Reading a minibinder's interface with thiosulfate sulfurtransferase

The target is thiosulfate sulfurtransferase from a Candidatus Thermofonsia Clade 3 bacterium, possibly just one domain: MRTGDQVMAALGAPVKLVDVRSPQEFSGEQSRAKRFGHIPGAVNVPRASLVAPDGTLLPPEALREKFAQVGIDGRAPEIVTYCNAGVSASFGLLALRVAGFANSAVYDGSWKDWGNDDRRPIA

The starting design is a 68-residue minibinder: SRFVRYIIKIIDKAPLKDLRKFAKVFLKFLEFFDAFDDGDGDDDDDFFGEEDEDAFKQFEEDAEDILN

Folding the sequences together gives this model.
Amino acid sequence: MRTGDQVMAALGAPVKLVDVRSPQEFSGEQSRAKRFGHIPGAVNVPRASLVAPDGTLLPPEALREKFAQVGIDGRAPEIVTYCNAGVSASFGLLALRVAGFANSAVYDGSWKDWGNDDRRPIA
Amino acid sequence: SRFVRYIIKIIDKAPLKDLRKFAKVFLKFLEFFDAFDDGDGDDDDDFFGEEDEDAFKQFEEDAEDILN
């Protein structure tokens, strides 16, 4: 697991941040925290996009394609998922591990931690 | 939270084939968060009422069945 201070220190470093919130939350149209937006540099892979129409997790190759579409491939550095409170981000972690991305972690505090802390930048 | 730590322990310990089975159990657990969509709730400590505690207990039982 990663803390908000660890994520803050990683801004601009070769760490990929994956926001698994809805597109509306990522864009800043909606927020469950005081502030609107996303962590700078994050890419959006909504949790729902990781599930097939039959309600099952996508197979590994399809997951790899989803992550490749946002710049996450076999050479990706550390990958850190977040959502609003960490639970959906843990599903994102599961998807990353099934896709073969072993160097992956969860920002447990997620948007409720980041979006409510005035000192942290927002995109 | 304790829920995220538990989930991560499963993901770290389980072989790959069991992770796909675990995904099904995890998605069933997430059904109780439909009102929170990607949000997981507003407060980790107050996130789970009695219904949520029952859902997590069922999740733990289902996960143990997969790992055993």

The site centers on a largely hydrophobic target helix carrying Val87, Ser90, Phe91, Leu94 and Val98, bordered by arginines and a loop at Cys83 to Gly86. The binder covers it with two helices, followed by an acidic loop. Nothing here is measured: every structure and every effect on binding is a model's prediction.

Each candidate is compared with the incumbent, the best design so far. Substitutions are always in the binder, and the residues they contact belong to the target.

Problem: What do Leu19→Ala, Phe36→Tyr and Asp40→Glu do? Leu19, in the second helix, rests on target Leu94 and Val98; the others have no lasting contact.

Solution: Predicted affinity holds steady, and the incumbent stays. Ala19 only grazes those partners, while Tyr36 and Glu40 engage nothing, so leucine's bulk seems dispensable here.

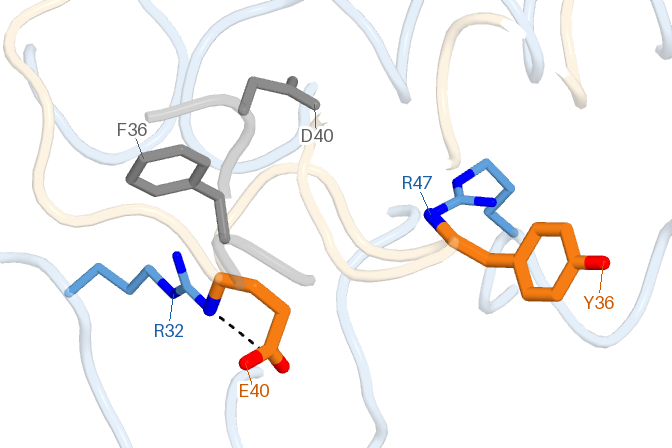
Asp40→Glu and Phe36→Tyr near target Arg32 and Arg47, with old side chains gray, new ones orange and target residues blue. In every panel, a dashed line is a polar contact in that particular model; only those that persist from model to model count as bonds in the text.

Problem: How do Phe3→Val and Leu27→Trp fare? Phe3 has no regular partner; Leu27, in the second helix, meets target Val51, Thr56 and Phe91.

Solution: The modelled interface improves, and both carry forward. Trp27 spans Arg47, Val51, Gly55 and Phe91, while Val3 brushes Val87. A broad ring plausibly suits this mix of arginine and nonpolar surface, though neither substitution is isolated.

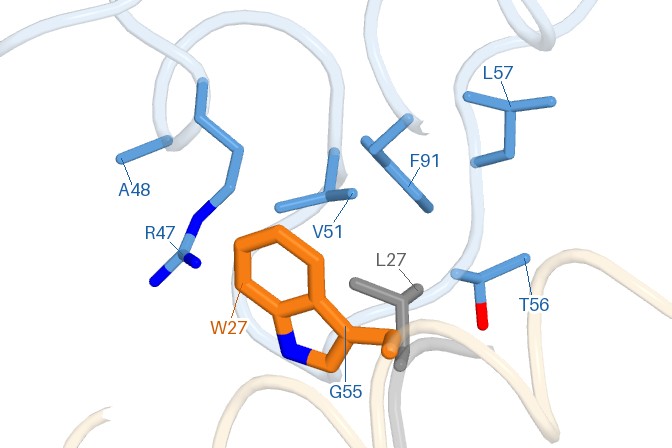
Leu27→Trp with target Arg47, Val51, Gly55 and Phe91.

Problem: What follows from Ala23→Gly and Asp43→Glu? Ala23 touches target Leu57; Asp43, in the loop, has no stable contact.

Solution: The calculation is indifferent, so neither is kept. Gly23 gives up Leu57, while Glu43 forms a backbone hydrogen bond with Lys112. A small loss and gain may cancel.

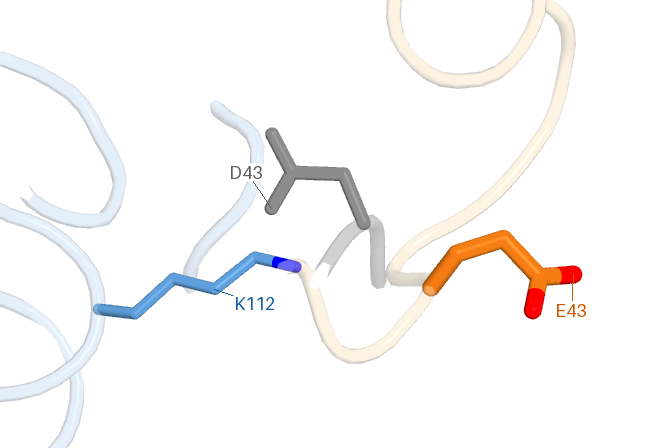
Asp43→Glu with target Lys112.

Problem: What about Ile11→Phe with Trp27→His? Ile11, in the first helix, lies against target Leu93, Leu94 and Arg97; Trp27 covers the patch around Val51.

Solution: Predicted affinity decreases sharply. Phe11 trades Arg97 for Ser90, His27 loses Arg47, and binder Asp37 loses a salt bridge to Arg32. Histidine may cover too little, or phenylalanine may fit poorly.

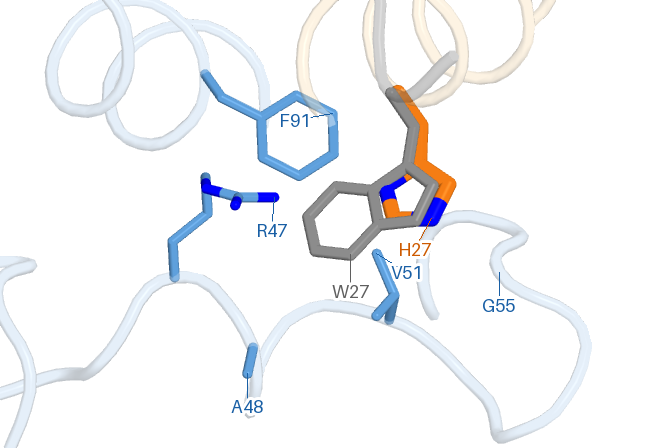
Trp27→His with target Arg47, Val51, Gly55 and Phe91.

Problem: How does the site take Val3→Tyr, Ala23→Met and Asp45→Ser? Val3 skims target Val87, Ala23 meets Leu57, and Asp45 has no regular partner.

Solution: This candidate is strongly disfavored by the calculation. Tyr3 and Ser45 engage nothing. Met23 adds Phe91 and Leu94, but binder Phe26 loses Val87, suggesting that the longer side chain crowds the interface.

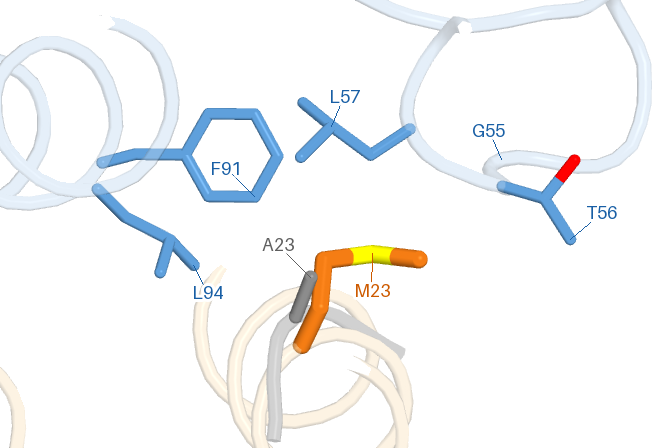
Ala23→Met with target Leu57, Phe91 and Leu94.

Problem: What comes of Arg20→Ile, Trp27→Tyr and Gly49→Asn? Arg20 leans on target Val98, Trp27 reaches from Arg47 to Phe91, and Gly49 has no lasting contact.

Solution: The modelled interface is about as good, leaving the incumbent in place. Ile20 grazes Val98 and Asn49 stays unengaged. Tyr27 keeps all of tryptophan's partners, so either large ring appears to serve.

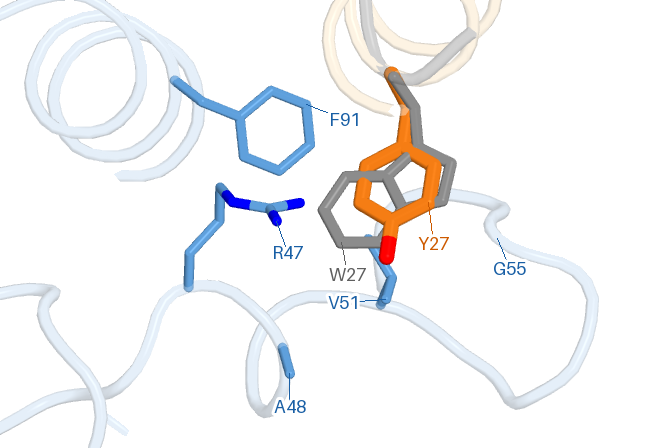
Trp27→Tyr with target Arg47, Val51, Gly55 and Phe91.

Problem: What happens with Leu19→Met and Phe26→Val? Leu19 contacts target Leu94; Phe26, midway along the second helix, covers Val87, Ser90 and Phe91.

Solution: Predicted affinity decreases. Met19 shifts to Val98, and Val26 retains only Phe91. Valine is probably too short to cover this stretch of target helix.

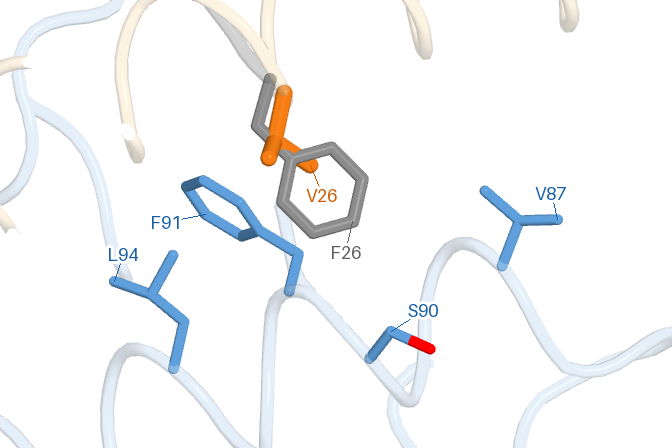
Phe26→Val with target Val87, Ser90 and Phe91.

Problem: How do Ile8→Val, Phe33→Leu and Asp43→Glu combine? Ile8, in the first helix, touches target Met1 and Val106; the others lack stable contacts.

Solution: The calculation favors the trio, which becomes the incumbent. Val8 moves to Leu93, Leu33 stays unengaged, Glu43 meets Asn84 and Ser88, and binder Asp46 gains a salt bridge to Lys112. The loop may sit better, though Glu43 brought no net gain alongside Gly23.

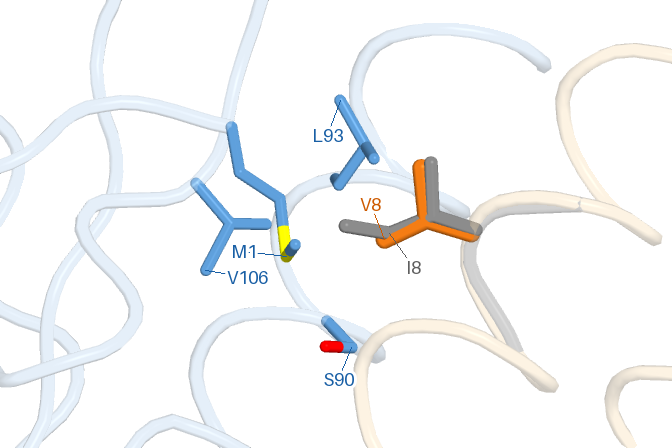
Ile8→Val with target Met1, Leu93 and Val106.

Problem: What is the effect of Leu16→Glu and Phe32→Asp? Leu16 rests on target Val98, while Phe32 has no regular partner.

Solution: Predicted affinity scarcely moves, and neither is adopted. Both acids stay clear of the target, suggesting that Leu16's contact contributes little.

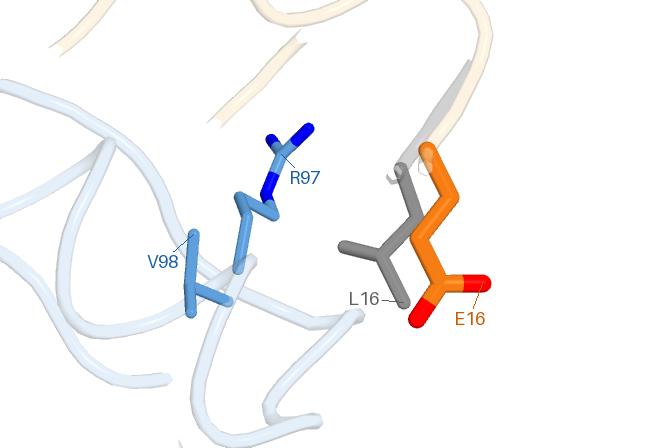
Leu16→Glu with target Arg97 and Val98.

Problem: What do Ser1→Tyr and Val4→Leu bring? Ser1 forms a backbone hydrogen bond with target Asp108; Val4 nestles among Met1, Gly86, Val87 and Asp108.

Solution: The modelled interface deteriorates badly. Tyr1 touches Asp108 without the hydrogen bond, and Leu4 loses Val87. Binder Ile7 also leaves Ser90, and Asp46 leaves Lys112. Extra bulk may dislodge the first helix.

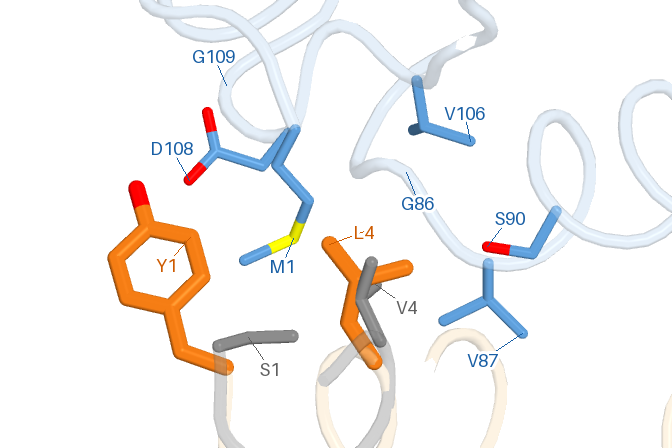
Val4→Leu and Ser1→Tyr with target Met1, Gly86, Val87 and Asp108.

Problem: How about Arg20→Val and Asp34→Gln? Arg20 now skims target Leu57 through Pro60, and Asp34 forms a salt bridge with Arg47.

Solution: The calculation has no preference, so the incumbent remains. Val20 loses contact, Gln34 only brushes Arg47, and binder Asp46 releases Lys112. These salt bridges seem to add little, perhaps because water competes for the charges.

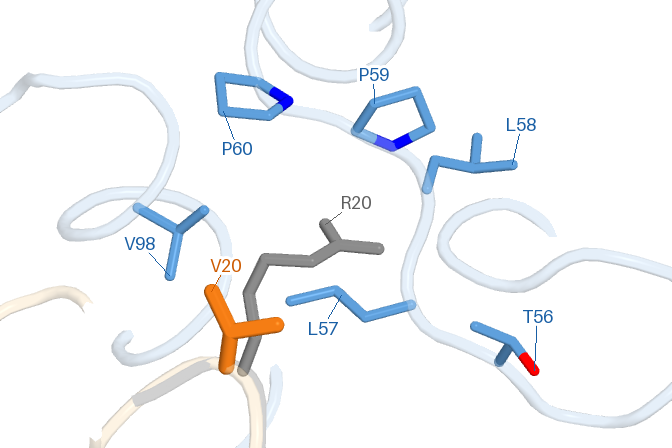
Arg20→Val with target Leu57, Leu58, Pro59 and Pro60.

Problem: Where do Leu16→Tyr and Glu43→Ile lead? Leu16 touches target Val98, and Glu43 lies against Asn84 and Ser88.

Solution: Predicted affinity increases, and both carry forward. Tyr16 keeps Val98 and hydrogen-bonds to its backbone, while Ile43 grazes Ala85 and Val87. Elsewhere, binder Leu19 reaches Arg97, Asp40 pairs with Arg32 and Asp42 meets Cys83, though Asp46 loses Lys112. A resettled loop could explain the gain.

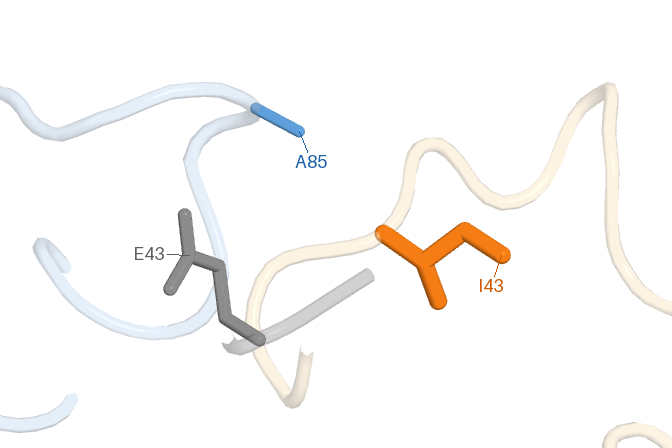
Glu43→Ile with target Ala85.

Problem: What results from Phe26→Ile, Leu30→Gln and Asp40→Tyr? Phe26 covers target Val87, Ser90 and Phe91, Leu30 touches Arg47 and Phe91, and Asp40 pairs with Arg32.

Solution: The set is disfavored by the calculation. Gln30 adds hydrogen bonds to Arg47 and Ser88, but Ile26 keeps only Phe91, and Tyr40 touches Arg32 without a salt bridge. New polar bonds apparently cannot offset the losses.

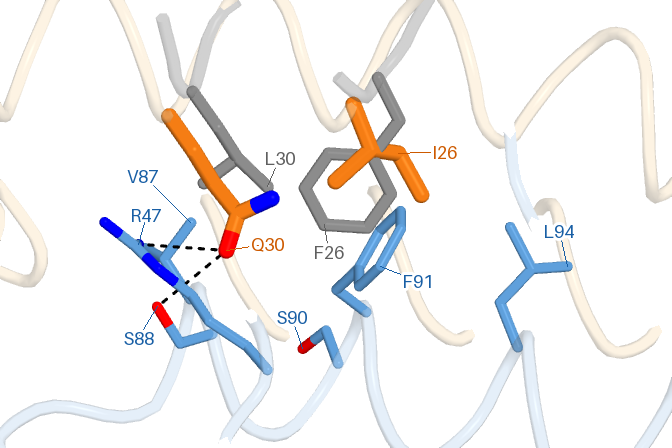
Leu30→Gln and Phe26→Ile with target Arg47, Val87, Ser88, Ser90 and Phe91.

Problem: How do Ile7→Val, Phe26→Leu and Trp27→His play out? Ile7 meets target Ser90, while the two rings share Phe91 and extend to Val87 and Arg47, respectively.

Solution: The modelled interface deteriorates. Val7 keeps Ser90, but Leu26 loses Val87 and Ser90, His27 loses Arg47, and binder Asp44 parts from Lys112. Reduced aromatic coverage is a likely cause.

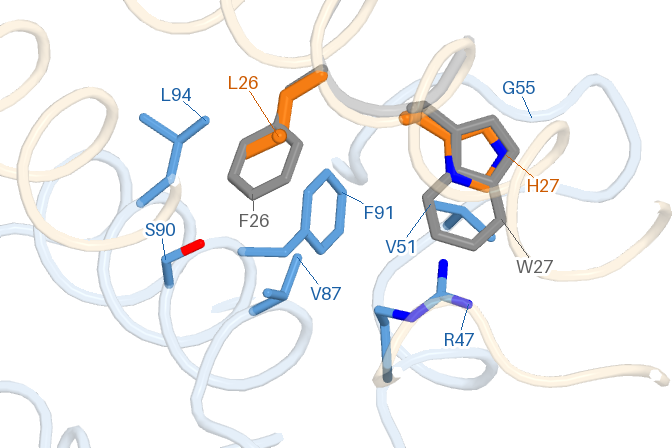
Trp27→His and Phe26→Leu with target Arg47, Val87, Ser90 and Phe91.

Problem: What changes with Tyr16→Val and Ala35→Arg? Tyr16 touches and hydrogen-bonds to target Val98; Ala35 has no lasting contact.

Solution: Predicted affinity stays level, and the incumbent stands. Neither new residue engages the target. Tyr16 thus looks dispensable, hinting that Ile43 mattered more when they arrived together.

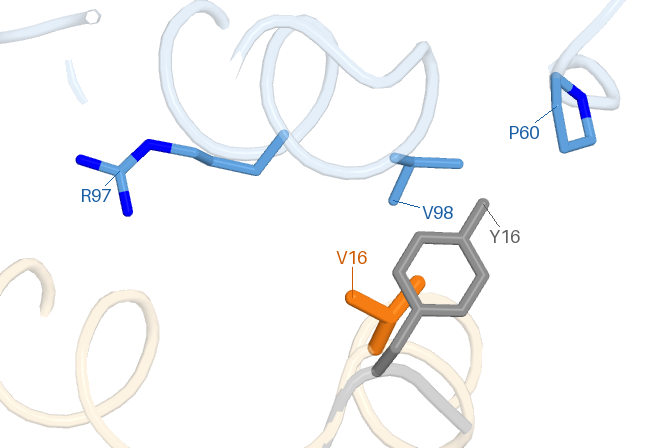
Tyr16→Val with target Pro60, Arg97 and Val98.

Problem: What do Arg5→Tyr, Tyr16→Phe and Asp40→Glu offer? Arg5 touches target Met1, Tyr16 bonds to Val98, and Asp40 pairs with Arg32.

Solution: The calculation sees little difference, so none is retained. Each keeps its partner, but the hydrogen bond and salt bridge disappear, suggesting that neither is essential.

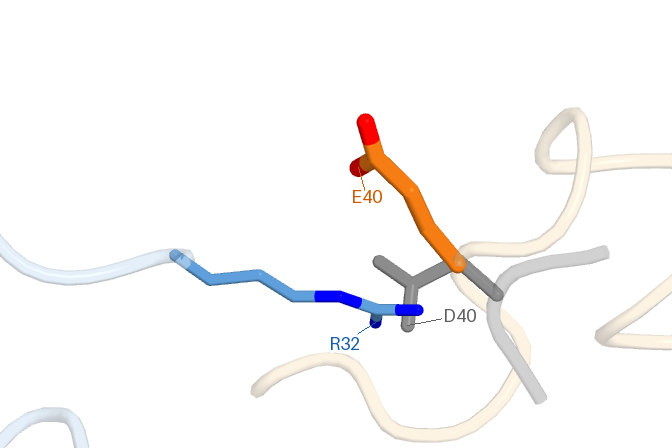
Asp40→Glu with target Arg32.

Problem: What about Phe26→Leu with Asp40→Trp? Phe26 spans target Val87, Ser90 and Phe91, and Asp40 forms its salt bridge with Arg32.

Solution: Predicted affinity decreases. Trp40 lies against Glu25 and Arg32, and binder Glu31 pairs with Arg47, but Leu26 holds only Phe91 and binder Phe22 loses Leu94. Since the Asp40 salt bridge seems expendable, the missing ring is the likelier cause.

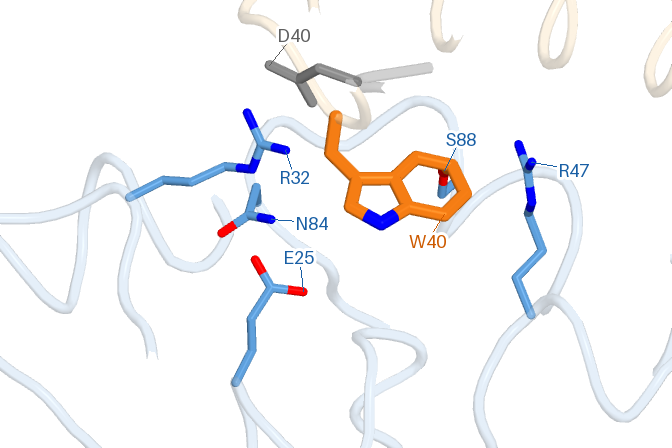
Asp40→Trp with target Glu25, Arg32 and Arg47.

The best design overall carries Phe3→Val, Ile8→Val, Leu16→Tyr, Leu27→Trp, Phe33→Leu and Asp43→Ile. Its modelled interface is confident and greatly improved over the start: SRVVRYIVKIIDKAPYKDLRKFAKVFWKFLEFLDAFDDGDGDIDDDFFGEEDEDAFKQFEEDAEDILN

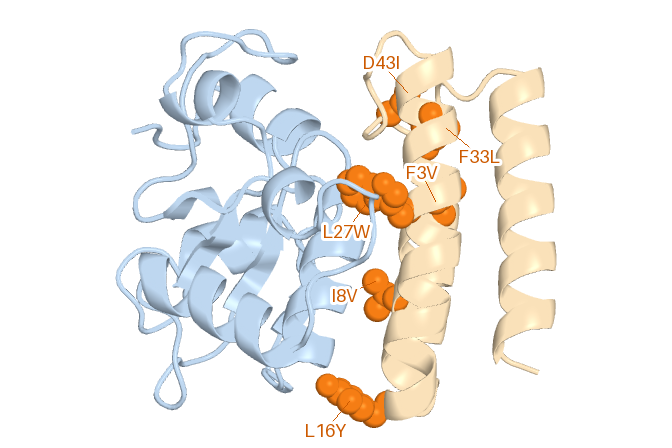
The final complex, with target pale blue, binder pale orange and side chains that differ from the start as orange spheres.

For this target, the predictions favor two neighboring aromatic residues on the binder's second helix. Phe26 covers target Val87, Ser90 and Phe91, and every candidate with an aliphatic replacement is disfavored, though always alongside other substitutions. Position 27 suits tryptophan or tyrosine, which reach Arg47 where histidine does not.

Around that pair, the predictions favor modest nonpolar side chains: binder Val4, Ile7, Val8, Ile11, Ala23 and Leu30. Extra bulk at 4, 11 or 23 appears only in strongly disfavored candidates and seems best avoided, while 16 and 20 tolerate variety.

In the final model, binder Asp42 hydrogen-bonds to the target backbone from Asn84 to Ser88, a natural place for a small acid, although no substitution tests it. The salt bridges from binder Asp34 and Asp40 appear optional, and the predictions favor preserving the aromatic core over adding contacts at the rim.